Side-chain changes in a minibinder against ribosomal protein uL6

The target is bacterial uL6, a protein of the large ribosomal subunit. Its binding site combines helical surfaces with a short stretch of strand and adjoining loops.

Target sequence: MSRIGKNPIPVPENVKVNIANGFLSVKGPKGELALNYHPEMTVALKDNTIVVTRPSDSRTHKSLHGLTRSLIQNMVTGVVEGYSKQLEIQGVGYSVELRGKNLLLTLGYSHQILIEPPDGISFEVGRGNIITVSGIDKQIVGAVSAQIRSFRPPEPYKGKGIRYVGEMVHRKAGKTIKK

Starting binder, 72 residues: NPMLRRFYRKVVEGTWTNAEFWKLLTYLFDQGVTPETIETMRQFFEALRKKLGALHFMTKYMKLLLELFESQ

Computed backbone of the complex, before any changes:
């Protein structure tokens, strides 16, 4: 026996929702996103809300319900407000500049790194080597930000490298490498 | 984890189906959380992202599941 969930997702008036055959798309002021959702979940638009319903109260159905609801909520938020993450480059000789829409990173390698933003992502560079990664898809913003950080992750002693703004850099005096 | 490893092989070969992915997702919920499972899931997520892209629904579901398991 299926049961209608109590966690509706509010849809602002500036968002258009299309639901068909296990497919959902949302279009808002910042763009459009789509999802193929789990076929056992029921997704419906009712009174300016999206309602996700599961077929049973089994643990697996409850978990799939939650995942599907979270993905849809992120889509609605993304097309209205958008998502961003900020990265900070630390280290003498390390830098970033915006070359058109691309990031040009100087990270102490024998070459510079040029990063073109994927569709739906934009880069900004602020004072102090601050990179802002923005987009409508939460997971792409996260993935692109992680990729940038991975080119030179923060080292444990001076914290040189690329970190998320506000990231705790793990520093332990007992982990000094002598060689 | 033999089920993750088998499905990963199908992704590389291009022989996977949506139904097989949904079955894998159910299996992962039933098995629960261990550090080994989380690391294997992380590797699988990266493979999905590289092969299918970040916009693919399998990549999106796997990322969110991984975040859920890591938060426990």
């Amino acid at each position: 026996m299926s049961r209608i969930g109590k966690n509706p997702i509010p849809v602002p008036e500036n968002v258009k929702v299309n639901i068909a055959n296990g497919f959902l798309s949302v279009k808002g002021p910042k763009g459009e996103l789509a999802l193929n959702y789990h076929p056992e979940m029921t997704v419906a638009l009712k009174d300016n809300t999206i309602v996700v319903t599961r077929p049973s109260d089994s643990r697996t159905h409850k978990s799939l319900h939650g995942l599907t609801r979270s993905l849809i909520q992120n889509m609605v938020t993304g097309v209205v407000e958008g998502y961003s993450k900020q990265l900070e480059i630390q280290g003498v000789g390390y830098s970033v500049e915006l070359r058109g829409k691309n990031l040009l990173l100087t990270l102490g390698y024998s070459h510079q790194i040029l990063i073109e933003p994927p569709d739906g992502i934009s880069f900004e560079v602020g004072r102090g080597n601050i990179i802002t990664v923005s987009g409508i898809d939460k997971q792409i913003v996260g993935a692109v930000s992680a990729q940038i950080r991975s080119f030179r992750p923060p080292e444990p002693y001076k914290g040189k490298g690329i970190r998320y703004v506000g990231e705790m850099v793990h520093r332990k005096a007992g982990k000094t490498i002598k060689k | 984890n033999p089920m993750l490893r088998r499905f990963y092989r199908k992704v590389v070969e291009g022989t996977w189906t949506n139904a097989e992915f949904w079955k894998l997702l159910t299996y992962l919920f039933d098995q629960g959380v261990t550090p080994e499972t989380i690391e294997t899931m992380r590797q699988f997520f990266e493979a999905l992202r590289k092969k299918l892209g970040a916009l693919h629904f399998m990549t999106k579901y796997m990322k969110l599941l991984l975040e859920l398991f890591e938060s426990q």

On the target, the site comprises a helical face from R59 to L71, a strand and loop from L35 to P39, and a patch around D137, Q139 and I140. The binder approaches mainly through its second and fourth helices. All structures and binding effects described here are computed, not measured. Below, target residues are marked as such, and all others belong to the binder.

(1) With W22→T and F29→Q, the design ranks worse than the starting sequence, which remains the parent, meaning the best design so far. In the parent, these helix 2 aromatics lie against target Y37, H38 and P39 and target S63, L64 and L67, respectively. The variant cannot be placed reliably, so lost nonpolar packing is only a plausible cause.

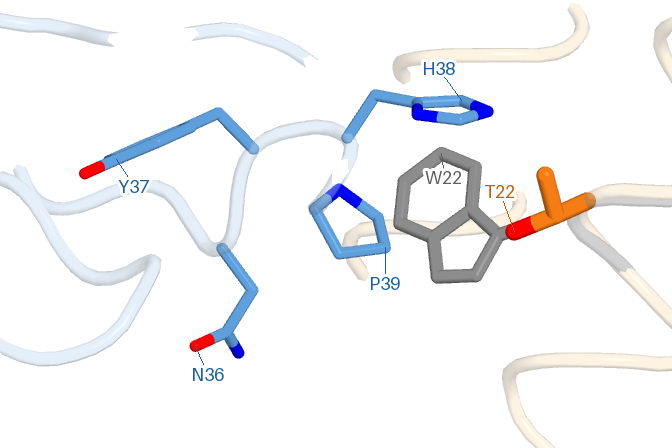
W22→T near target N36 to P39, overlaid on the parent's pose, with the old side chain gray, the new one orange and target residues blue. Dashes in these pictures mark polar contacts in a single prediction; the text goes by what most predictions agree on, which may be fewer bonds.

(2) Combining F57→Y and K60→E is predicted to be severely damaging. In the parent, F57 rests on target N36 and K60 forms a salt bridge with target D137. Glutamate could repel that aspartate, but the new arrangement is uncertain and neither change is isolated.

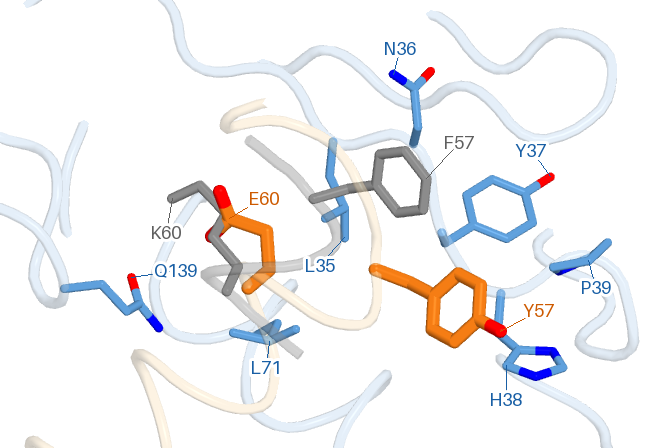
K60→E and F57→Y with target L35 to P39, L71 and Q139.

(3) W22→Y alone ranks far worse. No dependable pose emerges, but the result suggests that a smaller aromatic ring cannot replace the broad indole against target Y37, H38 and P39.

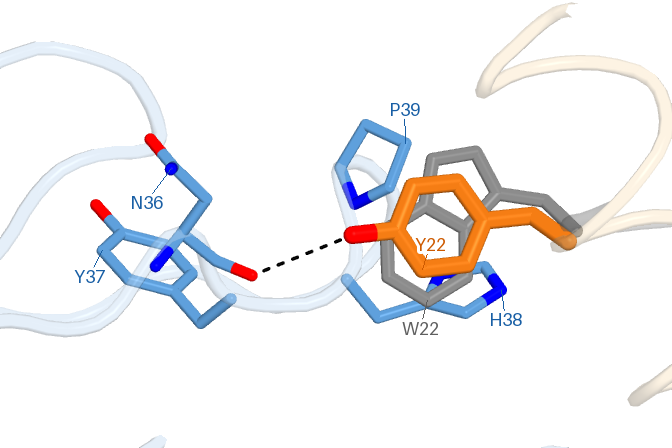
W22→Y beside target N36 to P39.

(4) With L64→A in helix 4, predicted affinity increases greatly, and this design becomes the parent. Leucine touches target L67 and L71, whereas alanine reaches only the latter. Y61 gains packing against target T68, while L25 and F29 lose contacts with the target's leucines. A smaller side chain may let the helices settle differently, although the contacts do not explain so large a gain.

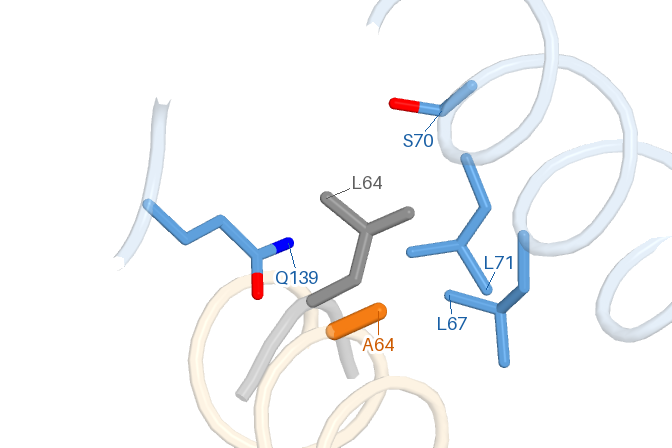
L64→A with target L67, S70, L71 and Q139.

(5) The pair F57→M and A64→T ranks far worse. The parent's F57 meets target N36 and its A64 meets target L71, but their replacements cannot be located with confidence. Either the missing ring or a polar, β-branched residue within the helix could be responsible.

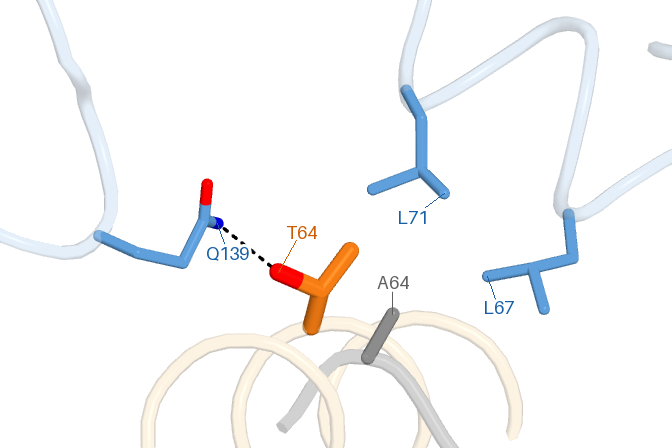
A64→T near target L67, L71 and Q139.

(6) F29→L is predicted to be advantageous and is carried forward. In this parent, phenylalanine lies against target R59 and S63. Leucine instead meets target S63, L64 and L67, and the D30 backbone gains a hydrogen bond to target R59. The aliphatic side chain appears to fit this leucine-rich face better.

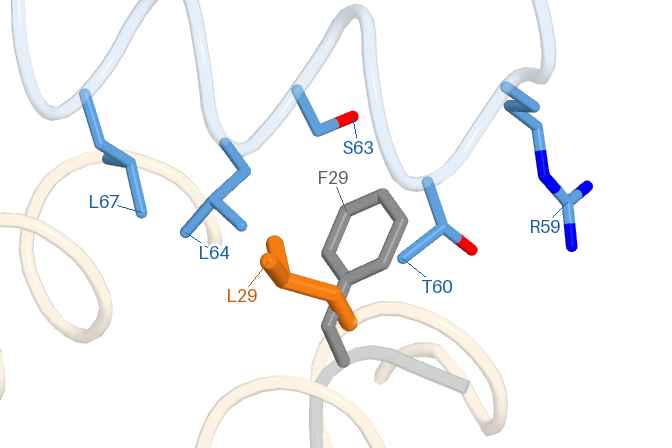
F29→L with target R59, T60, S63, L64 and L67.

(7) After A64→M and L65→D, predicted affinity decreases sharply. Methionine extends the contact at target L71 to target L67 and S70, while aspartate takes leucine's place against target L67. The cost of holding a charge against a nonpolar surface may outweigh the added packing, though the two effects are not separated.

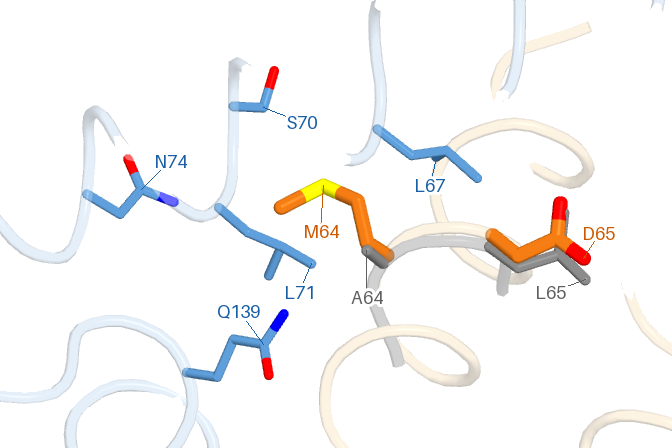
A64→M and L65→D near target L67, S70, L71 and N74.

(8) The design carrying L55→F and K63→R ranks worse. Loop residue 55 leaves target D137 and I140 for target L33, D119 and G120, while arginine keeps lysine's contact with target Q139. The redirected loop contact is a possible cause, but arginine may also contribute.

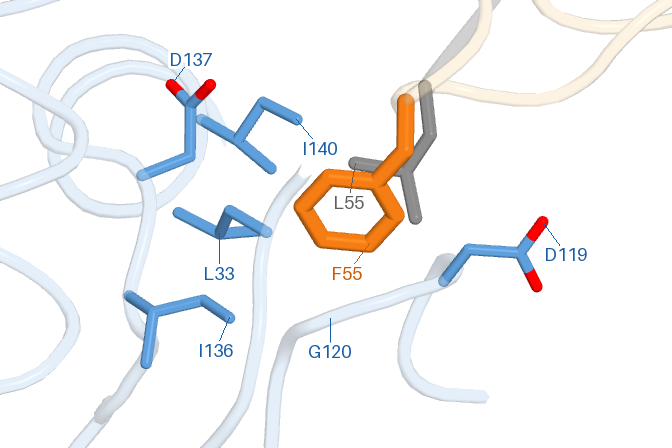
L55→F with target L33, D119, G120, D137 and I140.

(9) Together, L55→G and A64→L rank better, and both enter the parent. Glycine only grazes target D137 and I140, while the restored leucine spans target L67 and L71. T26 also gains a hydrogen bond to target H38. Since alanine is favored in design 4, the preferred size at position 64 may depend on its surroundings, perhaps including a more flexible loop.

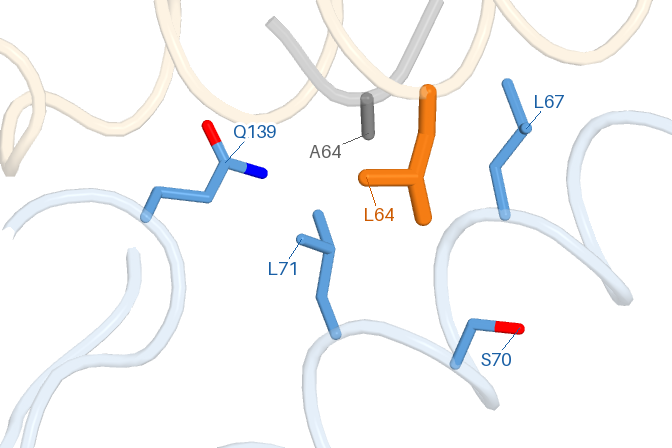
A64→L beside target L67, S70, L71 and Q139.

(10) Y61→T is predicted to be highly damaging. Tyrosine nestles among target Y37, L67, T68 and L71, hydrogen bonding to target T68 and the backbone of target H38. Threonine retains only the contact with target L67 and is presumably too short to bridge the target's loop and helix.

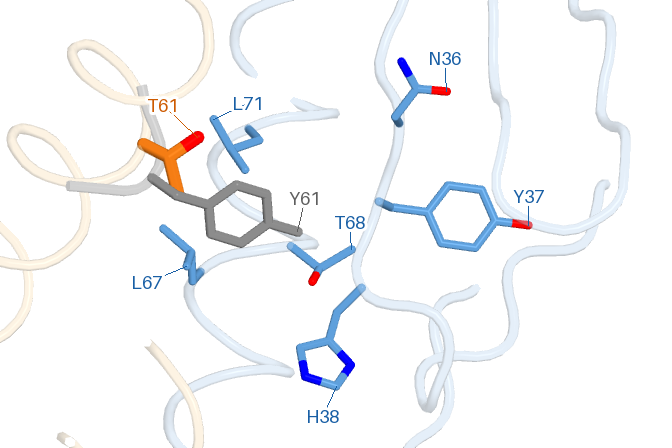
Y61→T among target Y37, H38, L67, T68 and L71.

(11) With G32→D and L65→A, predicted affinity increases, giving a new parent. Loop position 32 has no persistent target contact before or after, and alanine largely withdraws from target L67. Elsewhere, L29 gains contact with target L67, T26 meets target T60, and the Q31 backbone hydrogen bonds to target R59. Helix 2 may be better seated, though neither change can be credited alone.

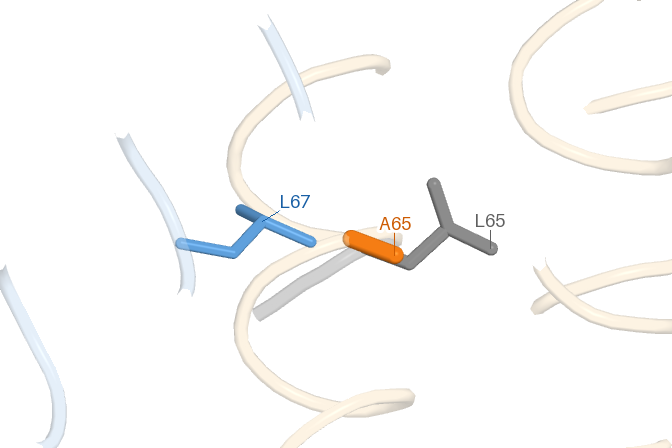
L65→A beside target L67.

(12) Introducing L25→K and L64→F yields a design that ranks far worse. In the parent, L25 touches target L64, and the binder's own L64 lies on target L67, S70 and L71. Added charge or bulk could disrupt these largely nonpolar contacts, but there is no trustworthy pose to confirm it.

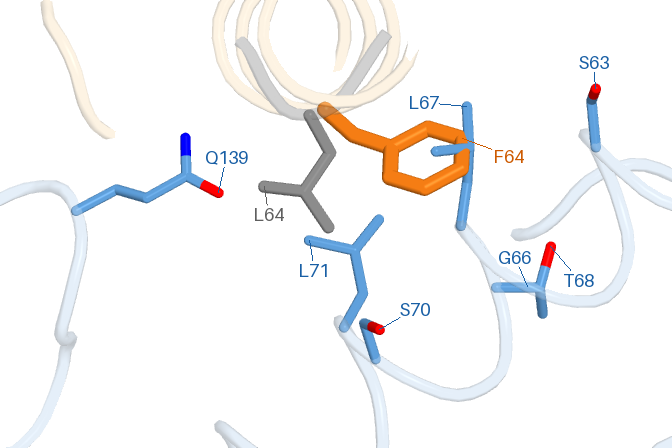
L64→F, overlaid on the parent's pose, near target L67, S70 and L71.

(13) D30→V is predicted to be tolerated, leaving the ranking about level, and is not retained. Valine gives up the hydrogen bond to target T60 and only brushes target R59 and T60, suggesting that this bond contributes little overall.

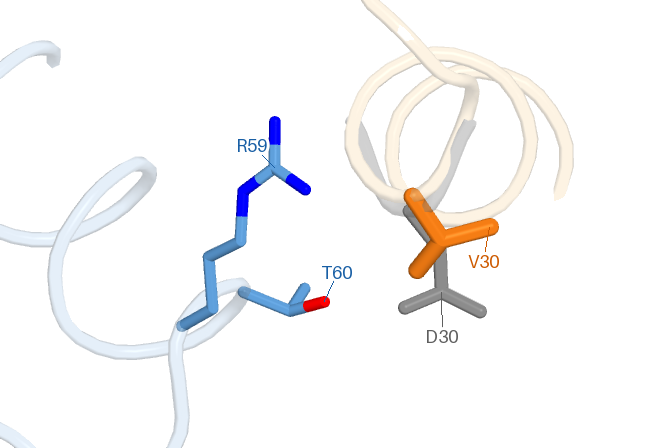
D30→V with target R59 and T60.

(14) When F57→N accompanies Y61→F, predicted affinity decreases. Asparagine stays against target N36 and adds a hydrogen bond to its backbone. Phenylalanine preserves much of tyrosine's packing but lacks the hydrogen bonds to target H38 and T68. The hydroxyl may therefore matter, although the ring at position 57 is lost at the same time.

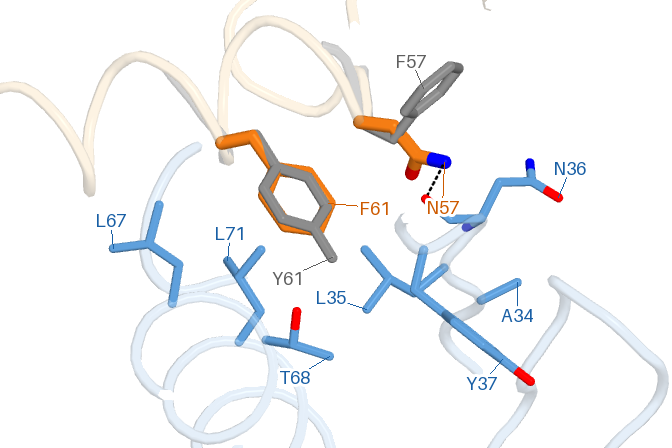
Y61→F and F57→N with target A34 to Y37, L67, T68 and L71.

(15) K60→R with L64→P ranks worse. Arginine keeps the salt bridge to target D137 and adds a hydrogen bond to the backbone of target A34. Proline still touches target L67 and L71, but L68 loses contact with target L67. Proline's tendency to distort helices offers a likely, unproven explanation.

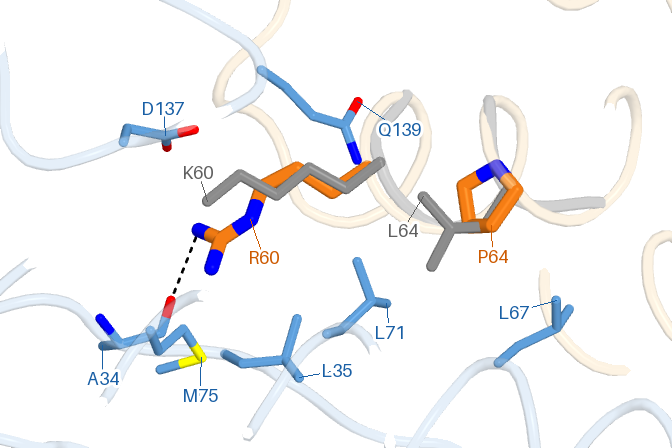
K60→R and L64→P near target A34, L67, L71, D137 and Q139.

(16) The changes K60→A and Y61→T are predicted to be strongly damaging. Alanine touches target Q139 but cannot pair with target D137, and threonine scarcely reaches target L67 and L71. Because Y61→T is already very costly in design 10, alanine's share is unclear.

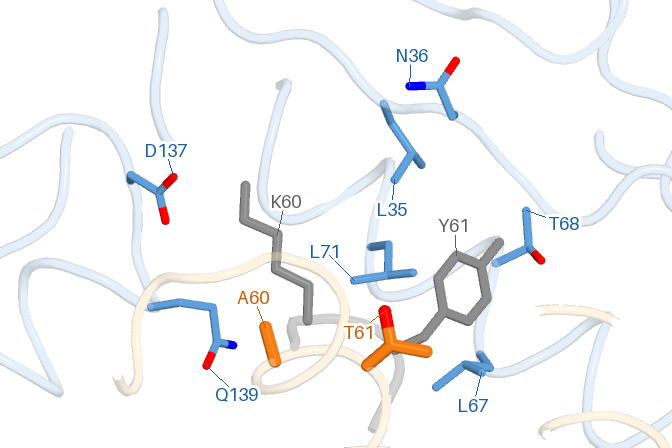
Y61→T and K60→A with target L67, T68, L71, D137 and Q139.

(17) A design with T26→H and K60→Y ranks worse. Histidine preserves the contact with target T60. Tyrosine adds packing against target L35 but replaces the salt bridge to target D137 with a hydrogen bond. This is consistent with a preference for positive charge at position 60, without excluding a cost from histidine.

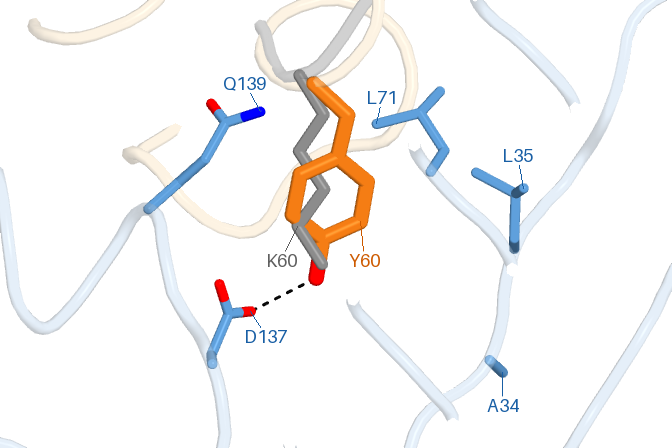
K60→Y among target A34, L35, L71, D137 and Q139.

Design 11 is the best overall, ranking far better than the start with a confidently predicted interface. Its net changes are F29→L, G32→D, L55→G and L65→A.

Final sequence: NPMLRRFYRKVVEGTWTNAEFWKLLTYLLDQDVTPETIETMRQFFEALRKKLGAGHFMTKYMKLALELFESQ

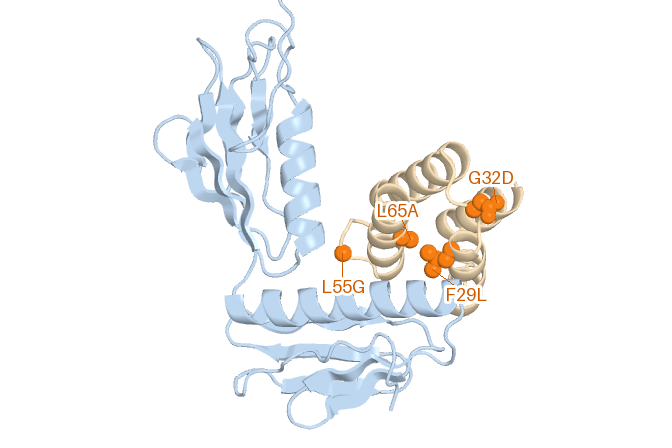
The final complex, with the target pale blue, the binder pale orange and side chains that differ from the start as orange spheres.

The predictions favor a binder that covers both the target's N36 to P39 segment and its leucine-rich helix. Single changes give the clearest support to tryptophan at 22 against the loop, tyrosine at 61 bridging loop and helix, and leucine at 29 on the helical face. Paired changes suggest keeping a nonpolar residue at 25, phenylalanine at 57 and a positive charge at 60 opposite target D137. Position 64 suits alanine or leucine according to context, small residues are accommodated at 55 and 65, and the hydrogen bond from D30 appears dispensable. The predictions argue against shrinking the aromatics at 22 and 61 and, less directly, against charges facing the target's leucines, an acid near target D137 or proline within helix 4.